# Side-chain replacements in a minibinder against a TusA family sulfurtransferase

Target, a TusA family sulfurtransferase from Sulfolobales: MPQTFTLDLRGKSCDEFMVEISKVLVAMKPGDVLSLTADSDRILCTHQLLKNAPRYLFKGDVVGDHAEITIRRIR

Starting minibinder, 71 residues: MKVIIDVDLNGNVYLFVRGKNSKKIIELPIRIGESTEEEIIEYAKREFGSDGVDESRLRLAIEIAERILAQ

Folding the sequences together gives this model.
């Protein structure tokens, strides 16, 4: 059964952000989703982390100074 | 209003907008290479009207998407 993990990482640096999401990413199975809130420019950090890890897809809804980022493990 | 940055498996970056009080989602032309931020905003305003667009959110999203494309 697919799981959705949830984090609130507003106020984290890019390095702190990447460490926190990596802890969840390694625990995810195919079909799982990580749904998180972060400062909007963390979309760039998300891309940096995932661009060489094609088992994950992401999107970001830019709500204002923060974004709702969704990461899905597909393989 | 929804302003979505979507990155596919190949690293292609898309920017989608649904204006305020609209059911329609459009893709903004961030990949054309000759569109300025202002031209992209005016494109969205033509579709949704000036009152249907939050410019500050849209500018931020365009800048983020373009920085991803530059990586």
């Amino acid at each position: 059964m697919p799981q959705t993990f949830t984090l609130d990482l507003r106020g984290k640096s890019c390095d702190e952000f990447m460490v926190e999401i990596s802890k969840v990413l390694v625990a995810m199975k195919p079909g799982d989703v990580l749904s998180l809130t972060a400062d909007s420019d963390r979309i760039l950090c998300t891309h940096q982390l995932l661009k060489n890890a094609p088992r994950y897809l992401f999107k970001g809804d830019v709500v204002g100074d923060h974004a709702e980022i969704t990461i899905r493990r597909i393989r | 209003m929804k302003v979505i940055i979507d990155v596919d498996l190949n690293g292609n970056v898309y920017l989608f907008v649904r204006g305020k009080n609209s059911k329609k989602i459009i893709e903004l032309p961030i990949r054309i290479g000759e569109s300025t931020e202002e031209e992209i905003i005016e494109y969205a305003k033509r579709e949704f009207g000036s009152d249907g667009v939050d410019e500050s959110r849209l500018r931020l999203a365009i800048e983020i998407a373009e920085r991803i494309l530059a990586q």

The site combined a strand edge with a neighboring helix. The binder's first strand paired with target F58, G60 and V62 through backbone hydrogen bonds. Its second helix ran from target D61, V62 and V63 across to S40, I43, L44 and H47 on the target helix.

Every structure and effect on binding described here was predicted by computer, not measured. Each mutant was made from, and compared with, the best design so far, called the baseline.

## 1. I68K

The I68K mutant scored far below the starting baseline. Binder I68 had rested against target H47, and with lysine there the complex could not be modelled reliably. A flexible, charged side chain was probably a poor substitute for compact nonpolar packing.

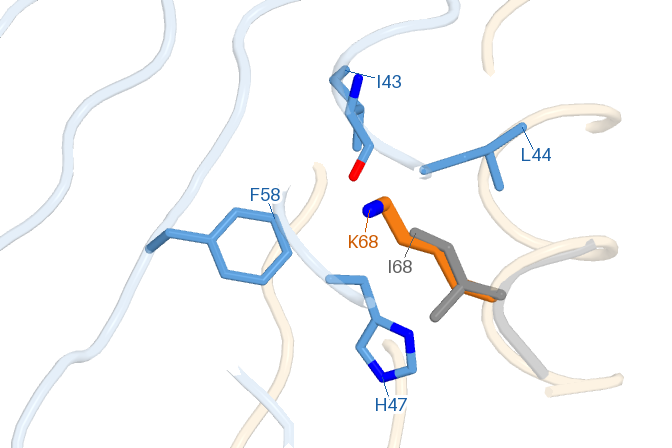
I68K laid onto the baseline pose, with the old side chain gray, the new one orange, and target I43, L44, H47 and F58 blue. Only one of the repeated predictions is pictured each time, with dashes for its possible hydrogen bonds; a bond that most other predictions lack is treated as absent in the text.

## 2. I64A

I64A also scored far below the baseline. The binder's isoleucine had fitted against S40, I43 and L44 on the target helix, whereas the mutant had no dependable placement. Alanine keeps only a methyl group, so it likely left this space underfilled.

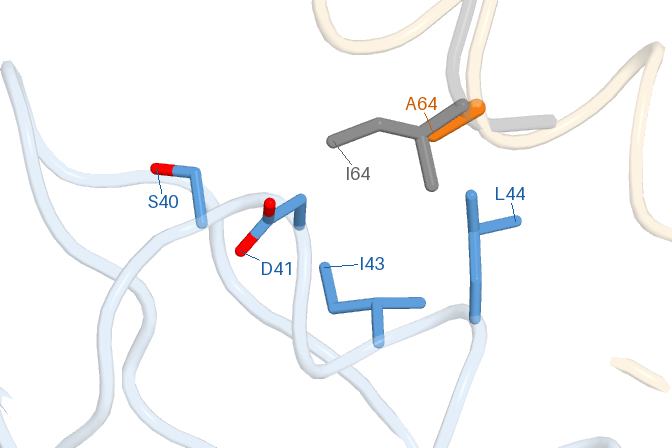
I64A beside target S40, D41, I43 and L44.

## 3. I68Y

With I68Y, the design scored far below the baseline. No trustworthy pose showed whether tyrosine could preserve the contact with target H47. Together with the lysine result, this suggested that binder position 68 had little tolerance for longer side chains with polar ends.

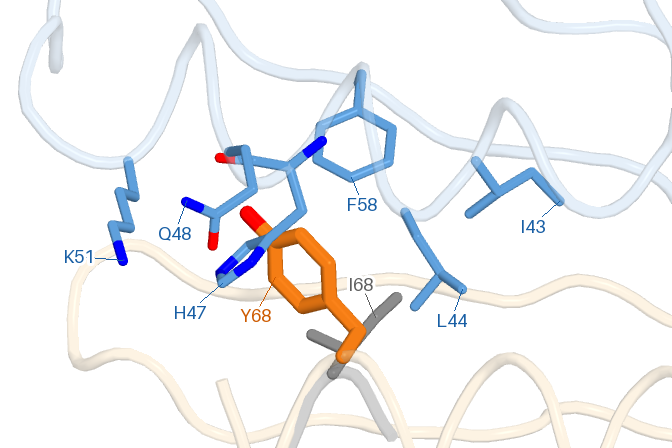
I68Y laid onto the baseline pose, with target I43, L44, H47, Q48, K51 and F58.

## 4. R67H

The R67H replacement scored below the baseline. Both arginine and histidine lay against target L44, so the contacts did not explain the drop. Histidine is shorter and usually neutral, and either difference may have mattered.

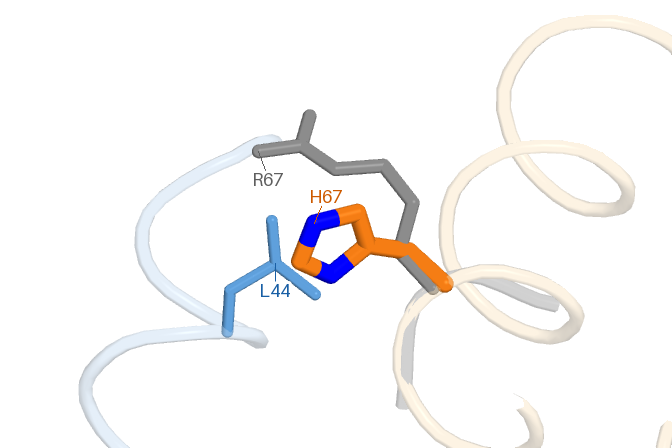
R67H next to target L44.

## 5. I5Y

I5Y scored far below the baseline. Binder I5 had paired its backbone with target G60, but the mutant's position on the target was uncertain. Tyrosine offers the same backbone groups, so its bulky ring was the likely obstacle to strand pairing.

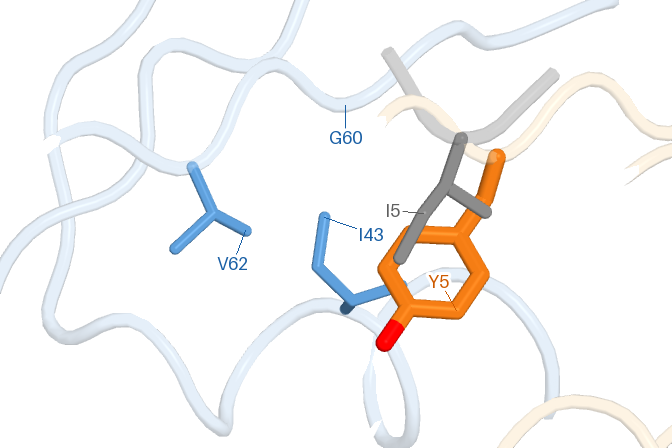
I5Y with target I43, G60 and V62.

## 6. L60K

L60K scored above the baseline and was carried forward. The binder's leucine had touched target S40 and V62. Lysine gave up S40, stayed against V62 and formed a salt bridge with target D65. Its hydrocarbon stem and charged tip appeared to suit a nonpolar patch beside an acidic loop.

Elsewhere, binder I5 and R57 gained packing against target V62, and binder R67 formed a salt bridge with target D41, while R57 lost its hydrogen bond to the target V63 backbone. These shifts may also have contributed.

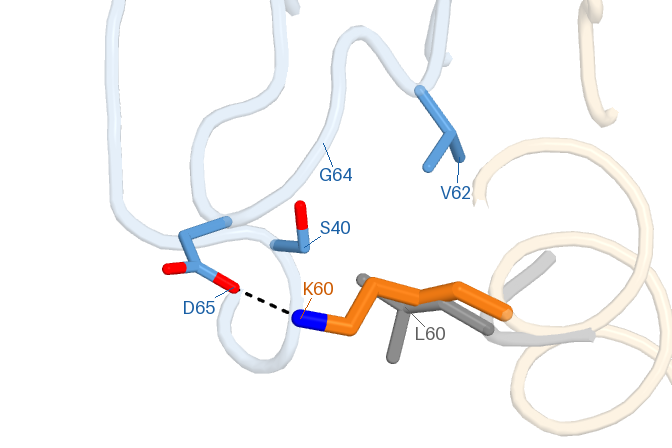
L60K among target S40, V62, G64 and D65.

## 7. R57E

Made on the L60K baseline, R57E scored far below it. Binder R57 had formed a salt bridge with target D61, hydrogen-bonded to the V62 backbone and leaned on V62 and V63. Glutamate instead touched target V63 and G64 and hydrogen-bonded to the G64 backbone. The backbone of binder V3 also lost its hydrogen bond to target D61. Reversing the charge near D61 probably turned attraction into repulsion.

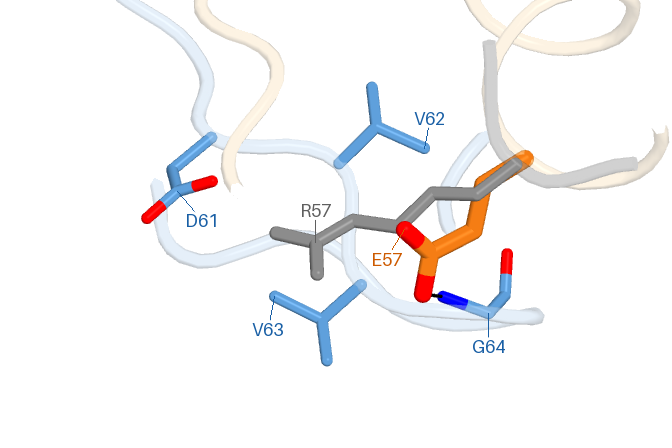
R57E beside target D61, V62, V63 and G64.

## 8. R57L

The R57L mutant scored below the baseline. Leucine preserved the packing against target V62 and V63 but could make neither arginine's salt bridge nor its hydrogen bond. Binder V3 lost its bond to target D61, and binder D6 its packing against target K59. Nonpolar contact seemed to supply only part of what arginine offered.

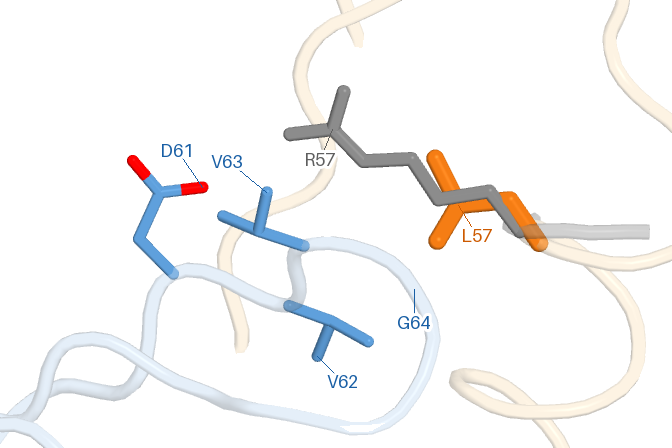
R57L with target D61, V62, V63 and G64.

## 9. K60E

K60E scored far below the baseline. Glutamate made a hydrogen bond to target S40 in place of lysine's contacts with target V62 and D65. Binder I5 also came away from target V62, and binder V3 lost its bond to target D61. Repulsion from D65 was a plausible cause, consistent with lysine outscoring neutral leucine here.

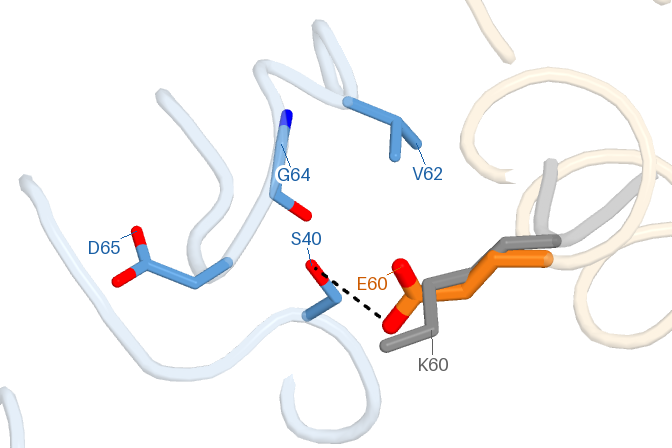
K60E among target S40, V62, G64 and D65.

## 10. I4V

The I4V mutant scored above the baseline, and the replacement was kept alongside L60K. Valine lay against target K59 and D61, just as isoleucine had. Binder K2 went from a salt bridge to simple packing with target D61, binder V3 lost its bond to that residue, and binder R57 stopped packing against target V62.

These contacts did not explain the gain, although valine is well suited to strands. They did suggest that losing the V3 bond to D61 was not enough to account for the earlier drops.

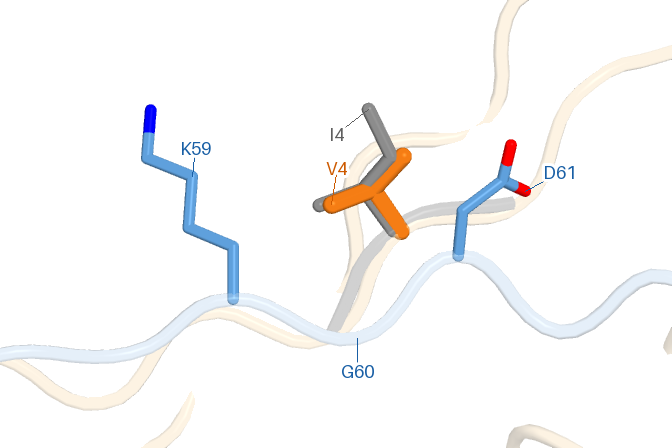
I4V beside target K59, G60 and D61.

## 11. R57I

Against the I4V+L60K baseline, R57I scored far below. Isoleucine touched only target V62, giving up the D61 salt bridge, the V62 hydrogen bond and the V63 packing. Binder K2 regained its salt bridge with target D61, but binder D6 and V7 lost contact with target K59 and H47, respectively. The missing polar contacts probably mattered, though they did not explain why the drop was steeper than leucine's on the earlier baseline.

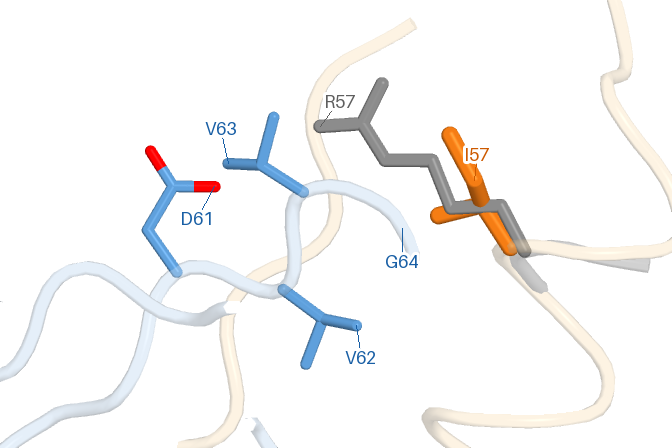
R57I with target D61, V62, V63 and G64.

## 12. I5V

I5V scored about level with the baseline and was not adopted. Valine retained the backbone pairing with target G60 but no longer reached target V62. At binder position 5, maintaining the strand apparently mattered more than that side-chain contact.

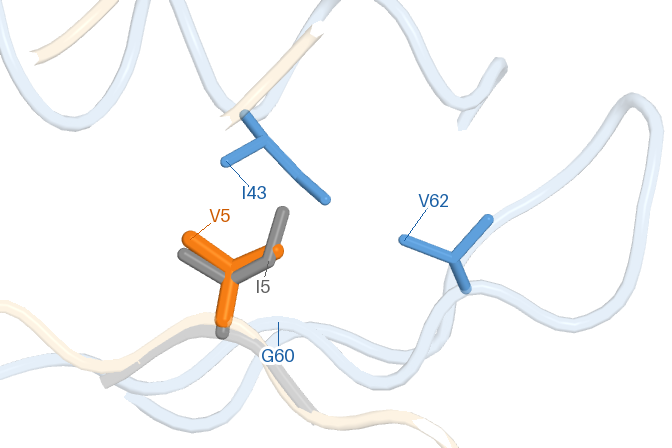
I5V near target I43, G60 and V62.

## 13. I5Y

Repeated on the I4V+L60K baseline, I5Y again scored far below. Isoleucine had paired with target G60 and touched V62, while tyrosine yielded no reliable complex. The same result in two backgrounds, set against the tolerance for valine, pointed to limited room.

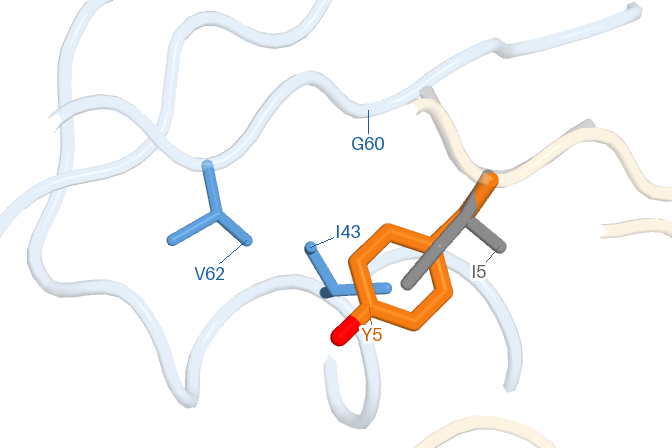
I5Y beside target I43, G60 and V62.

## 14. Q71A

The Q71A replacement scored below the baseline. The binder's terminal glutamine had hydrogen-bonded to target H47 and the L44 backbone, rested on Q48, and bonded through its own backbone to target K51. Alanine made no lasting contact. Binder I5 gained packing against target I43, but binder V7 lost target H47. Glutamine thus appeared to fasten the binder's end to the target helix.

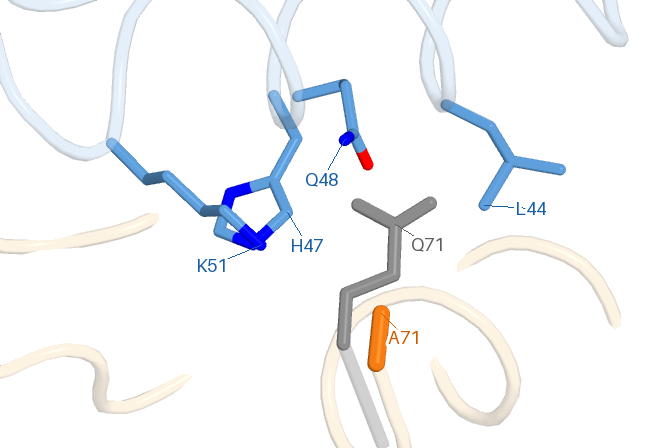
Q71A with target L44, H47, Q48 and K51.

## 15. A61V

A61V scored far below the baseline. Valine still touched target V62, as alanine had, but binder I5 and K60 both lost that residue, and binder R57 lost target V63. The added methyl groups probably acted as a wedge, holding neighboring side chains away from the target.

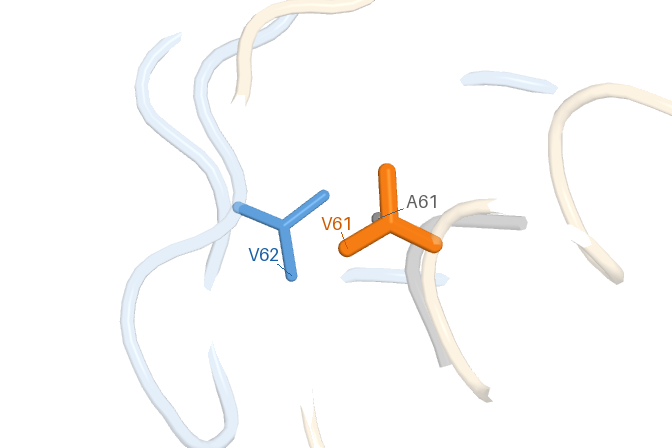
A61V next to target V62.

## 16. R57K

With R57K, the design scored far below the baseline. Lysine lay against target V62 and V63 but made neither the D61 salt bridge nor the hydrogen bond to the V62 backbone. Positive charge alone seemed insufficient: arginine's broad guanidinium group can engage separate acceptors more readily than lysine's amine.

Binder K2 regained its salt bridge with target D61, and binder V7 paired with the target F58 backbone. However, V7 left target H47, binder D6 lost its salt bridge with target K59, and binder Q71 lost its bond to target K51.

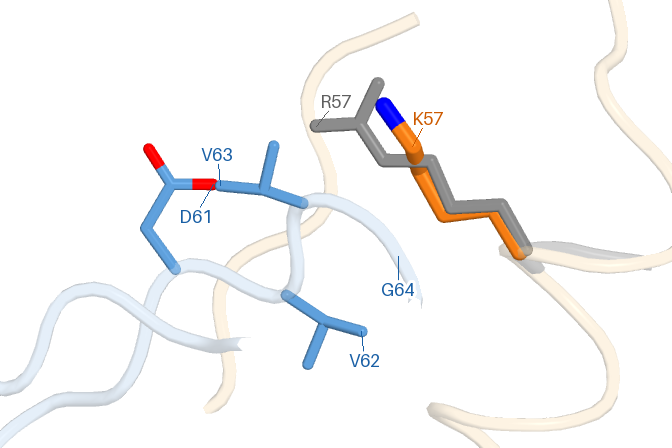
R57K beside target D61, V62, V63 and G64.

## 17. A61I

The A61I mutant scored far below the baseline. Binder A61 had sat against target V62, and with isoleucine the binder could not be placed with confidence. As with valine, crowding was the likely cause.

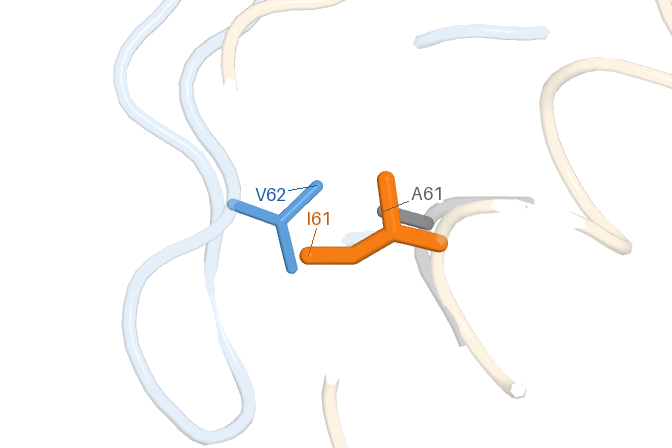
A61I next to target V62.

## 18. Q71N

Q71N scored below the baseline. Asparagine lost glutamine's hydrogen bonds and only grazed target H47, Q48 and K51. As with alanine, binder I5 gained target I43 while binder V7 lost target H47. The amide was retained on a side chain one methylene shorter, suggesting that reach mattered here.

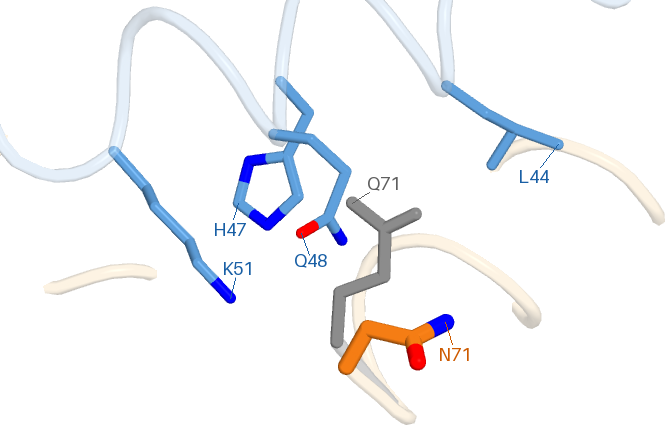
Q71N with target L44, H47, Q48 and K51.

## The resulting design

The best design was I4V+L60K, which scored far above the starting minibinder and had a confidently predicted interface.

Final sequence: MKVVIDVDLNGNVYLFVRGKNSKKIIELPIRIGESTEEEIIEYAKREFGSDGVDESRLRKAIEIAERILAQ

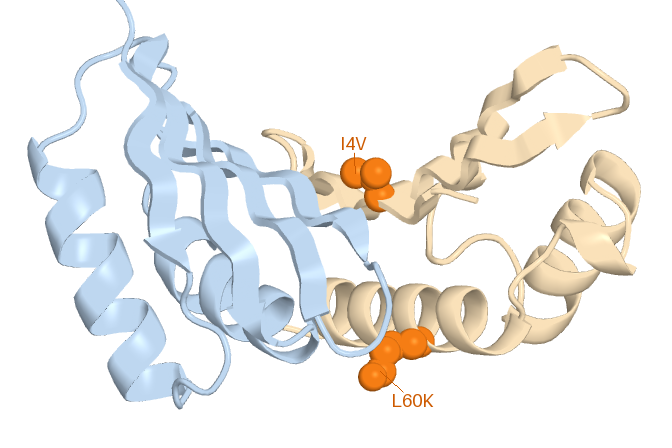
The whole final complex, with the target pale blue, the binder pale orange, and the I4V and L60K side chains as orange spheres.

## What this target wanted from a binder

The predictions favored a binder strand paired with target G60 and V62 and carrying modest, branched side chains: valine at position 4, and isoleucine or valine at 5. On the binder helix, they favored arginine at 57 for target D61 and the V62 backbone, lysine at 60 for target D65, and a small alanine at 61 against target V62. Facing the target helix, they preferred isoleucine at binder positions 64 and 68, arginine over histidine at 67, and glutamine's long amide at 71.

The changes to avoid in the binder, by the same predictions, were glutamate at 57 or 60, added bulk at 5 or 61, shortening at 64 or 71, and lysine or tyrosine at 68. None of the replacements for R57 matched it, even the one that kept its charge.